Q: The target is a HIT domain-containing protein from Bacteria candidate phyla.

Target sequence: MAETIFSKIIKREIPSTIRFEDEDFIVINDIYPKAPVHVLIIPKKAYESLEAVDLNDDIFYAKLLKKARQVAKELGISDNYKIFMNIGKDVQDIQHLHLHLMGGWKNKEQKSLFSE

Starting antibody Fv: VH: EVQLVESGAEVKKPGASVKVSCKASGYTFTKVPIHWVRQAPGQRLEWMGWINAAFGTTKYSQKFQDRVTITRDTSASTAYMELSSLRSEDTAIYYCARGSDDRYSSSSYLALVAFDYWGQGTLVTVSS VL: QSALTQPASVSGSPGQSITISCTGTSSAVAIGFFVSWFQQHPGKAPKLMLYDVSKRPSGVSSRFSGSKSGNTASLTISGLQAEDEADYYCSSLDFSLNTVFGGGTKLTVL

The predicted pose of the binder on its target:
């Protein structure tokens, strides 16, 4: 897989606001947030997309979802948050697997300004 | 269709401020950034900064950060750029441009370098 | 010095192909990831011709193509026409993720 901007961020070659990091994941602020809290959860093992992950790697899928839940708690948004991935060449502008985690809206009216 | 319409030309004296508006239509104003780019006569394009239209947060070029303020009014779908302490070197055309949009809430990085729609430009002349 | 270096001028004859380069200096440098190209005719706003190195917006002729190699992006115009005479700018991100423009290249069609 070719090196991406996220690969550079993991190596500290490009700056980011790192919220959390462990041996498996780095969690950074999105550079153009679409919610009051908007972070990207990025596996340190680089995959082009979710379609590149071995279907039998049950541990990876579990670790990713558990990390999202832990990060939501650490960021104080456990009560209301959204997670999603964009999967595919036409919907990803960076071909490097990452999970969006968004929350922290004051109310439903504020949330409607940013999402469908 | 997407359209960005800027306010009219301005003539200013050194030390004054100027505020240029950029009214957007034909798309969801809060979805993508508005950038401000200037061009002095015969000179290159020069990025000044962008605003997150939803939250009002900004990022400024280091060159301009002490003199530029970018704001927006979401109810009017309008962005503003104010440049203070004007000098003769600030004589330029000031453009607004929106970051490229796509159908699926893509990563934000393309919207920082790809500007698919531009305002017509606002000439600001600073003369003593 | 500009974070993105372009030749000041380039010329070609109608029907030929020309290439305009955009090279990141050590201080600029996500050019390998995100590059856009803009065409600007005198008195007009810039027009996006290419983004993400090689992608064309709707309505842009396939005569315009883009590529990259290492820290250099290239815009190629094939089948050169008189209306292609314009200034051309590349854009990318610097190490602070600020938008940067190249110095521009004046294309003359002879």
């Amino acid at each position: 897989m070719a090196e991406t901007i996220f690969s550079k961020i993991i190596k500290r070659e490009i700056p980011s606001t790192i919220r959390f990091e462990d041996e498996d994941f780095i969690v950074i602020n999105d550079i153009y947030p679409k919610a009051p809290v908007h972070v990207l959860i990025i596996p340190k093992k680089a995959y082009e997309s979710l379609e590149a992950v071995d279907l039998n790697d049950d541990i990876f899928y579990a670790k990713l979802l558990k990390k999202a839940r832990q990060v939501a708690k650490e960021l104080g948004i456990s009560d209301n948050y959204k997670i999603f991935m964009n999967i595919g060449k036409d919907v990803q502008d960076i071909q490097h697997l990452h999970l969006h985690l968004m929350g922290g809206w004051k109310n439903k009216e504020q949330k409607s300004l940013f999402s469908e | 269709e997407v359209q960005l319409v800027e306010s009219g030309a301005e003539v200013k004296k050194p030390g004054a401020s100027v505020k240029v508006s950029c009214k957007a239509s034909g798309y969801t104003f809060t979805k993508v950034p508005i950038h401000w780019v200037r061009q002095a006569p015969g000179q290159r394009l020069e990025w000044m900064g962008w605003i997150n239209a939803a939250f009002g947060t900004t990022k400024y070029s280091q060159k301009f950060q002490d003199r530029v303020t970018i704001t927006r009014d979401t109810s009017a779908s309008t962005a503003y750029m104010e440049l203070s302490s004007l000098r003769s070197e600030d004589t330029a055309i000031y453009y607004c441009a929106r970051g490229s949009d796509d159908r699926y809430s893509s990563s934000s990085y393309l919207a920082l370098v790809a500007f698919d729609y531009w305002g017509q430009g606002t000439l600001v002349t600073v003369s003593s | 010095q500009s974070a993105l270096t372009q030749p000041a001028s380039v010329s070609g004859s109608p029907g030929q192909s020309i290439t305009i380069s955009c090279t990141g200096t050590s201080s600029a440098v996500a050019i390998g990831f995100f590059v856009s190209w803009f065409q600007q005719h005198p008195g007009k706003a810039p027009k996006l011709m290419l983004y993400d190195v090689s992608k064309r917006p709707s309505g842009v002729s396939s005569r315009f193509s883009g590529s990259k190699s290492g820290n250099t992006a290239s815009l190629t115009i094939s089948g050169l026409q008189a209306e292609d005479e314009a200034d051309y700018y590349c854009s990318s991100l610097d190490f602070s993720l600020n938008t940067v423009f190249g110095g521009g290249t004046k294309l003359t069609v002879l």

A: All structures and binding outcomes here are computed predictions, and none is an experimental measurement.

Q: Numbering each chain sequentially, with H: for heavy and L: for light, what comes of H: valine 32 to serine with L: glycine 32 to valine?

A: H:Val32 hydrogen-bonds through its backbone to target Tyr32, while L:Gly32 has no lasting contact. Predicted binding is essentially unchanged, so the start remains the running best. Serine keeps the bond, as expected for a backbone interaction, and L:Val32 finds no stable partner either.

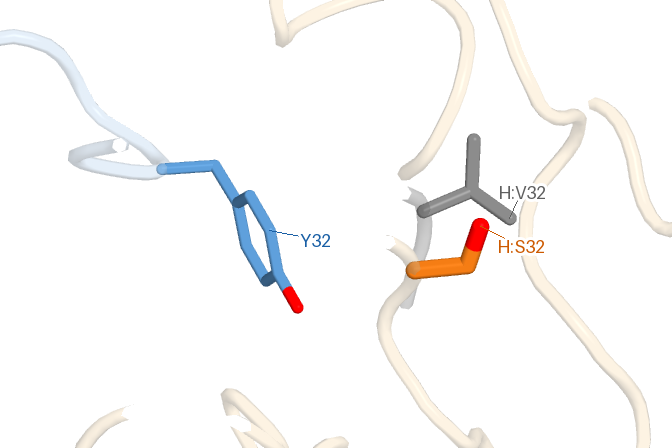
H: valine 32 to serine beside target Tyr32, with the old side chain gray, the new one orange and the target blue. Only one of the repeated predictions is pictured each time, with dashes for its possible hydrogen bonds; the text follows the consensus of the predictions, so the two can differ.

Q: What about H: alanine 54 to phenylalanine with L: phenylalanine 34 to proline?

A: H:Ala54 rests against target Phe114, and L:Phe34 against target Ile5 and Ile94. This design ranks higher and becomes the running best. H:Phe54 still meets Phe114, while L:Pro34 loses its hold on the target. Nearby, L:Ile31 gains target Lys8 and L:Phe33 gains target Ile14. A larger aromatic surface against Phe114 may help, as may the shifted light-chain contacts, but neither mutation is tested alone.

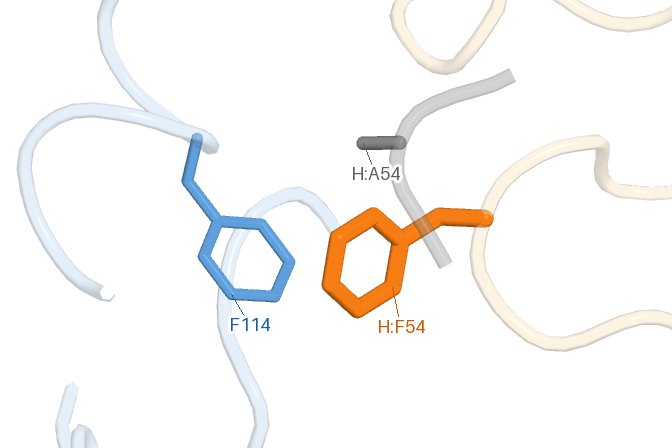
H: alanine 54 to phenylalanine beside target Phe114.

Q: And H: proline 33 to leucine with H: serine 108 to arginine?

A: H:Pro33 lies against target Tyr32. H:Ser108, in CDR-H3, hydrogen-bonds to target Asp30, Lys34 and the Tyr32 backbone. Predicted binding is greatly reduced, and both mutations are dropped. Leucine keeps contact with Tyr32. Arginine forms a salt bridge to Asp30 but brings its positive charge close to Lys34. It may be too large for this polar site, and losing proline may loosen CDR-H1.

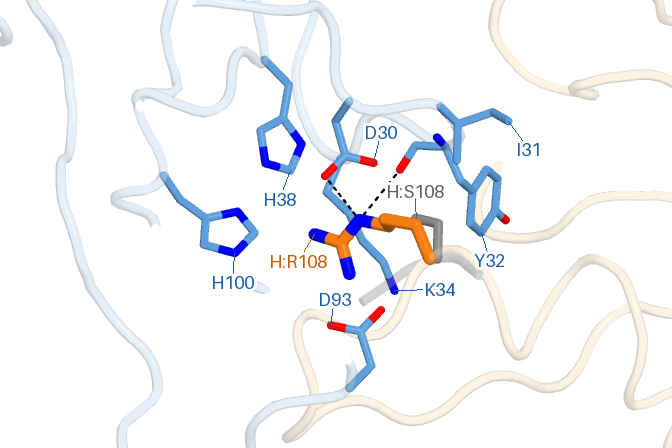
H: serine 108 to arginine among target Asp30, Ile31, Tyr32, Lys34 and Asp93.

Q: How does H: lysine 31 to histidine fare with H: serine 107 to glycine?

A: H:Lys31 touches target Glu116, and H:Ser107 hydrogen-bonds to target Asp93. The design ranks lower and is set aside. Histidine bonds to the Glu116 backbone, but glycine only grazes Asp93. Losing the hydroxyl and adding loop flexibility could explain the decline.

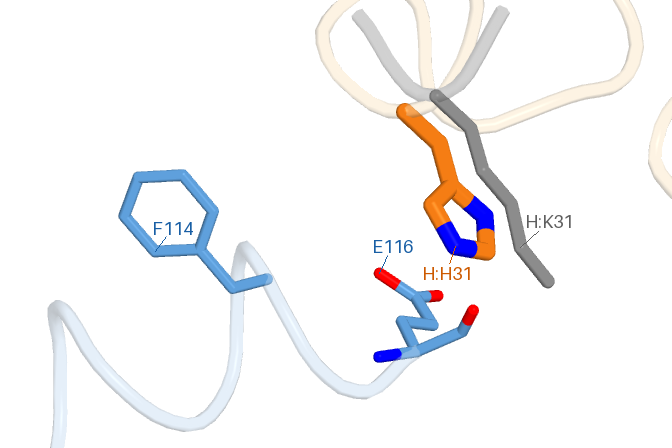
H: lysine 31 to histidine near target Phe114 and Glu116.

Q: What happens with H: phenylalanine 55 to tyrosine and H: serine 107 to arginine?

A: H:Phe55, in CDR-H2, covers target Pro33, Pro36 and Phe114, while H:Ser107 bonds to Asp93. The design ranks about level, so the running best stands. Tyrosine gives up Pro36 but bonds to the backbone of target Ala35. Arginine lies along target Gln92 and Asp93 and bonds to the Asp90 backbone. Gains and losses plausibly cancel.

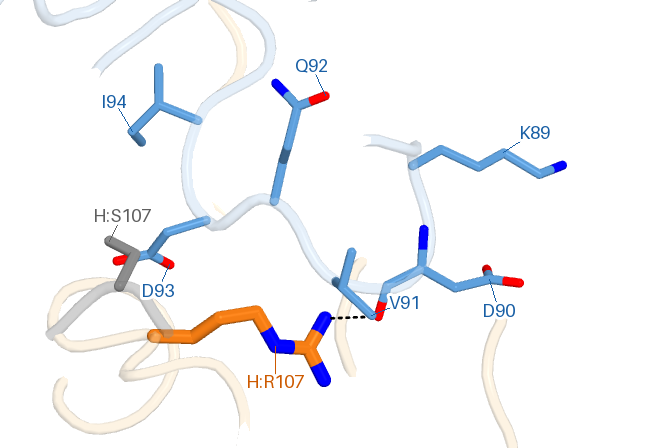
H: serine 107 to arginine along the target loop from Lys89 to Ile94.

Q: What about H: asparagine 52 to isoleucine with H: phenylalanine 54 to alanine?

A: H:Asn52 sits against target Tyr32, and H:Phe54 against target Phe114. This pair ranks much lower and is discarded. Both replacements keep those partners, but H:Ser108 loses its bond to target Lys34. Alanine offers less surface, and branched, nonpolar isoleucine may disturb the arrangement around Tyr32.

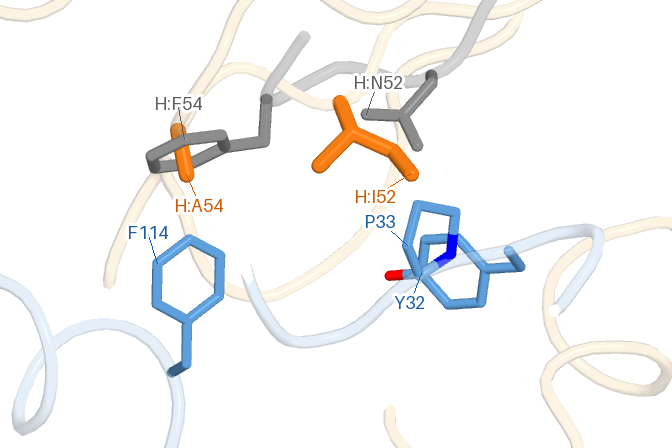
H: asparagine 52 to isoleucine and H: phenylalanine 54 to alanine near target Tyr32, Pro33 and Phe114.

Q: And H: phenylalanine 55 to arginine with H: serine 106 to histidine?

A: H:Phe55 covers the target's two prolines and Phe114, and H:Ser106 touches target His100. Predicted binding is sharply reduced, so neither is kept. Arginine retains Pro33 and bonds to the Pro36 backbone but loses Phe114, while histidine meets target Phe84 instead of His100. A charged, flexible side chain probably suits that nonpolar patch poorly, though histidine's bulk may also contribute.

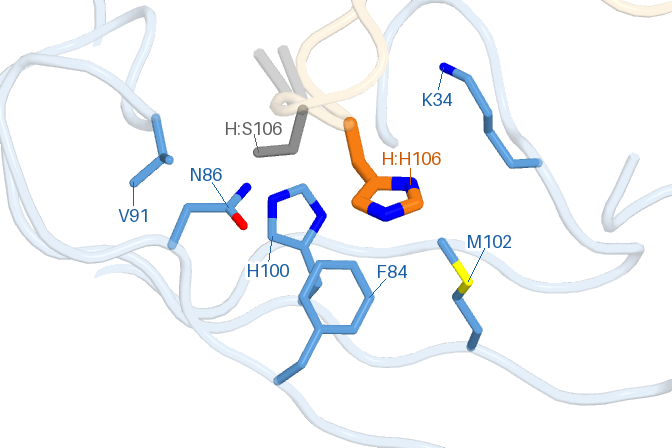
H: serine 106 to histidine near target Lys34, Phe84 and His100.

Q: What follows from H: serine 106 to leucine with L: serine 96 to tyrosine?

A: H:Ser106 contacts target His100, and L:Ser96 only brushes target Pro15. The design ranks lower, leaving the running best in place. Leucine shifts to target Phe84 and bonds through its backbone to target Lys34, while tyrosine still hardly reaches Pro15. Both larger residues tried at H:106 lose His100, suggesting that a small one fits better.

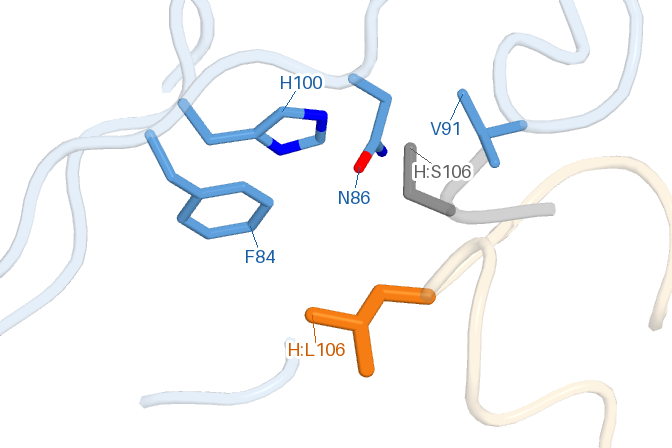
H: serine 106 to leucine among target Phe84, Asn86, Val91 and His100.

Q: How about H: tyrosine 109 to glutamate with L: phenylalanine 33 to glutamate?

A: H:Tyr109 nestles among target Ile5, Phe6, Ile31 and Ile94, and L:Phe33 meets target Ile5 and Ile14. The design ranks far lower and is dropped. Its placement on the target is too uncertain to describe new contacts. The likely cause is that two negative charges replace aromatic rings against a hydrophobic surface, where shedding their water is costly.

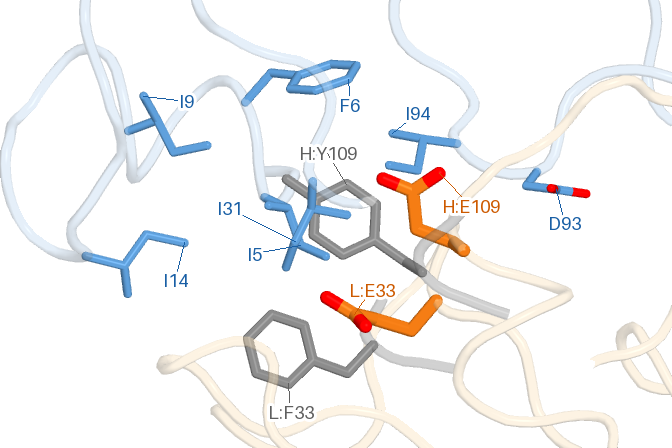
H: tyrosine 109 to glutamate and L: phenylalanine 33 to glutamate near target Ile5, Phe6, Ile14, Ile31 and Ile94.

Q: What comes of H: threonine 30 to phenylalanine with H: serine 105 to lysine?

A: H:Thr30 only skims target Tyr32, as H:Ser105 does target Val91 and Asp93. Predicted binding is improved, making this the running best. Phenylalanine settles against target Leu113 and Phe114, and its backbone bonds to Tyr32. Lysine stretches along Val91, Gln92 and Asp93 and bonds to the Gln92 backbone. Both seem to fill underused space, and their contributions cannot be separated.

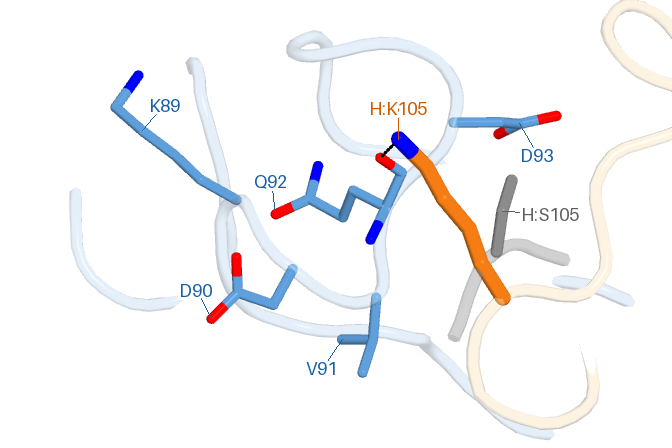
H: serine 105 to lysine along the target loop from Lys89 to Asp93.

Q: And H: phenylalanine 30 to tyrosine with H: serine 108 to arginine?

A: H:Phe30 holds the contacts just described, and H:Ser108 bonds to target Asp30, Tyr32 and Lys34. This design ranks much lower and is not kept. Tyrosine bonds to the target's Leu113 backbone but loses Phe114 and Tyr32. Arginine forms salt bridges to target Asp30 and Asp93 but leaves Tyr32 and Lys34. Both designs carrying this arginine fall steeply, suggesting that salt bridges do not replace serine's compact hydrogen bonds, although each includes another mutation.

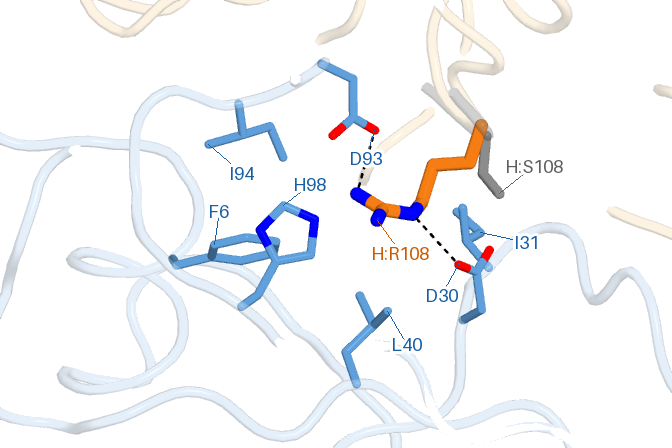
H: serine 108 to arginine among target Asp30, Ile31, Asp93 and His98.

Q: What about H: phenylalanine 55 to tryptophan with L: phenylalanine 33 to methionine?

A: In the running best, H:Phe55 touches target Pro33 and Pro36, and L:Phe33 touches target Ile5 and Ile14. Predicted binding is reduced, so both phenylalanines stay. Tryptophan trades Pro33 for target Ala35, methionine keeps the same partners, and H:Ser108 loses its bond to target Asp30. The larger ring may shift the fit, or flexible methionine may pack less snugly.

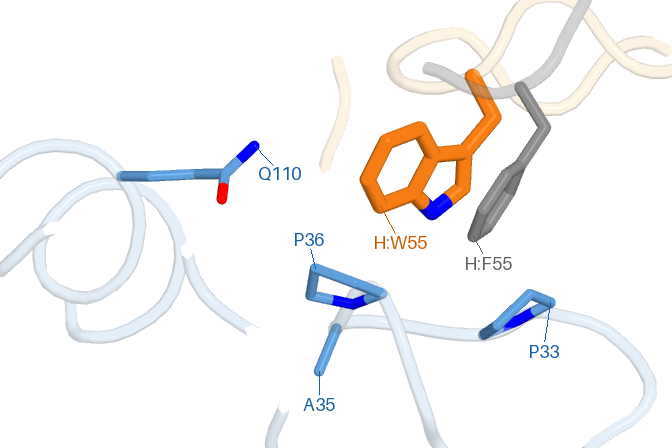
H: phenylalanine 55 to tryptophan near target Pro33, Ala35, Pro36 and Gln110.

Q: How does H: proline 33 to arginine fare with L: phenylalanine 95 to serine?

A: H:Pro33 rests on target Tyr32, and L:Phe95, in CDR-L3, on target Lys8 and Ile14. With predicted binding strongly reduced, the pair is discarded. Arginine keeps Tyr32, but H:Trp50 loses it, and serine makes only glancing contacts. Removing the ring and disturbing the packing around Tyr32 could each be costly.

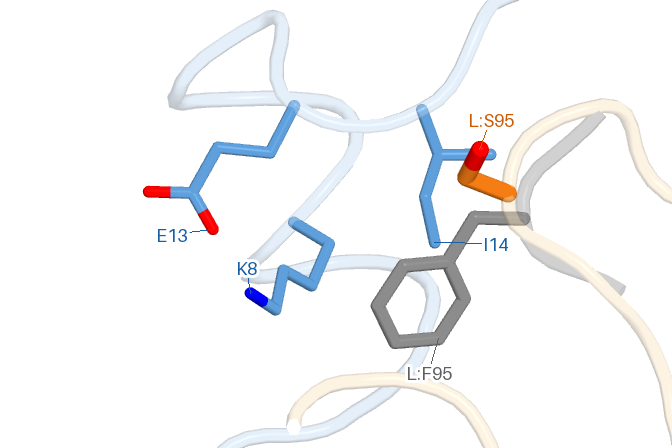
L: phenylalanine 95 to serine near target Lys8, Glu13 and Ile14.

Q: And H: asparagine 52 to serine with L: serine 96 to threonine?

A: H:Asn52 lies against target Tyr32, and L:Ser96 scarcely reaches target Pro15. The design ranks far lower and is dropped. The new residues make the same contacts, which leaves the fall unexplained.

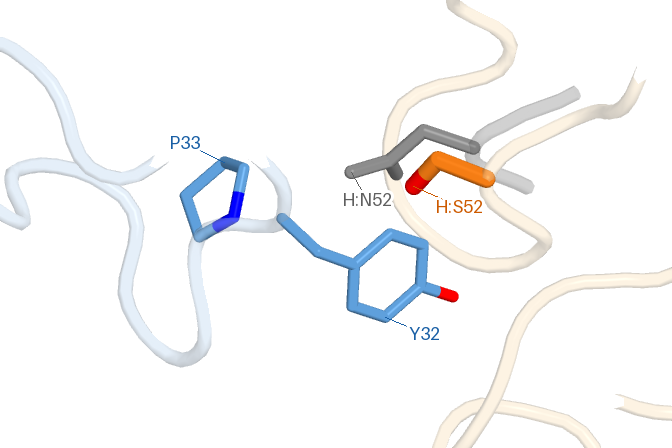
H: asparagine 52 to serine beside target Tyr32 and Pro33.

Q: Which design is best overall?

A: It combines H: threonine 30 to phenylalanine, H: alanine 54 to phenylalanine, H: serine 105 to lysine and L: phenylalanine 34 to proline. It ranks far higher than the start, and its interface is predicted with confidence.

Its sequence: VH: EVQLVESGAEVKKPGASVKVSCKASGYTFFKVPIHWVRQAPGQRLEWMGWINAFFGTTKYSQKFQDRVTITRDTSASTAYMELSSLRSEDTAIYYCARGSDDRYKSSSYLALVAFDYWGQGTLVTVSS VL: QSALTQPASVSGSPGQSITISCTGTSSAVAIGFPVSWFQQHPGKAPKLMLYDVSKRPSGVSSRFSGSKSGNTASLTISGLQAEDEADYYCSSLDFSLNTVFGGGTKLTVL

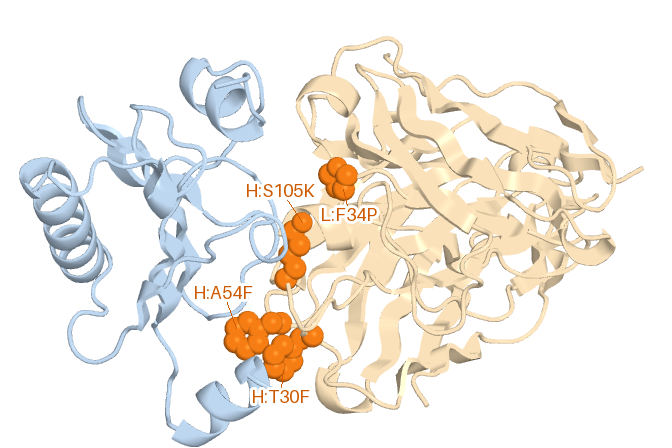
The whole final complex, with the target pale blue, the binder pale orange and side chains that differ from the start as orange spheres.

Q: What does this target want from a binder?

A: Because the mutations come in pairs, preferences at single positions are inferences. The predictions favor aromatic rings on two nonpolar patches. H:Phe30, H:Phe54 and H:Phe55 together cover target Leu113, Phe114, Pro33 and Pro36, with tyrosine apparently tolerated at H:55. H:Tyr109, L:Phe33 and L:Phe95 cover target Ile5, Ile14, Ile31 and Ile94.

Around target Tyr32, they favor keeping H:Pro33, H:Trp50 and H:Asn52, with small, polar H:Ser108 bonding to target Asp30 and Lys34. The target loop around Gln92 and Asp93 accepts long, positive side chains such as H:Lys105.

They disfavor charges on the nonpolar patches, bulk at H:106 or H:108, glycine at H:107 and stripping the ring from H:54 or L:95.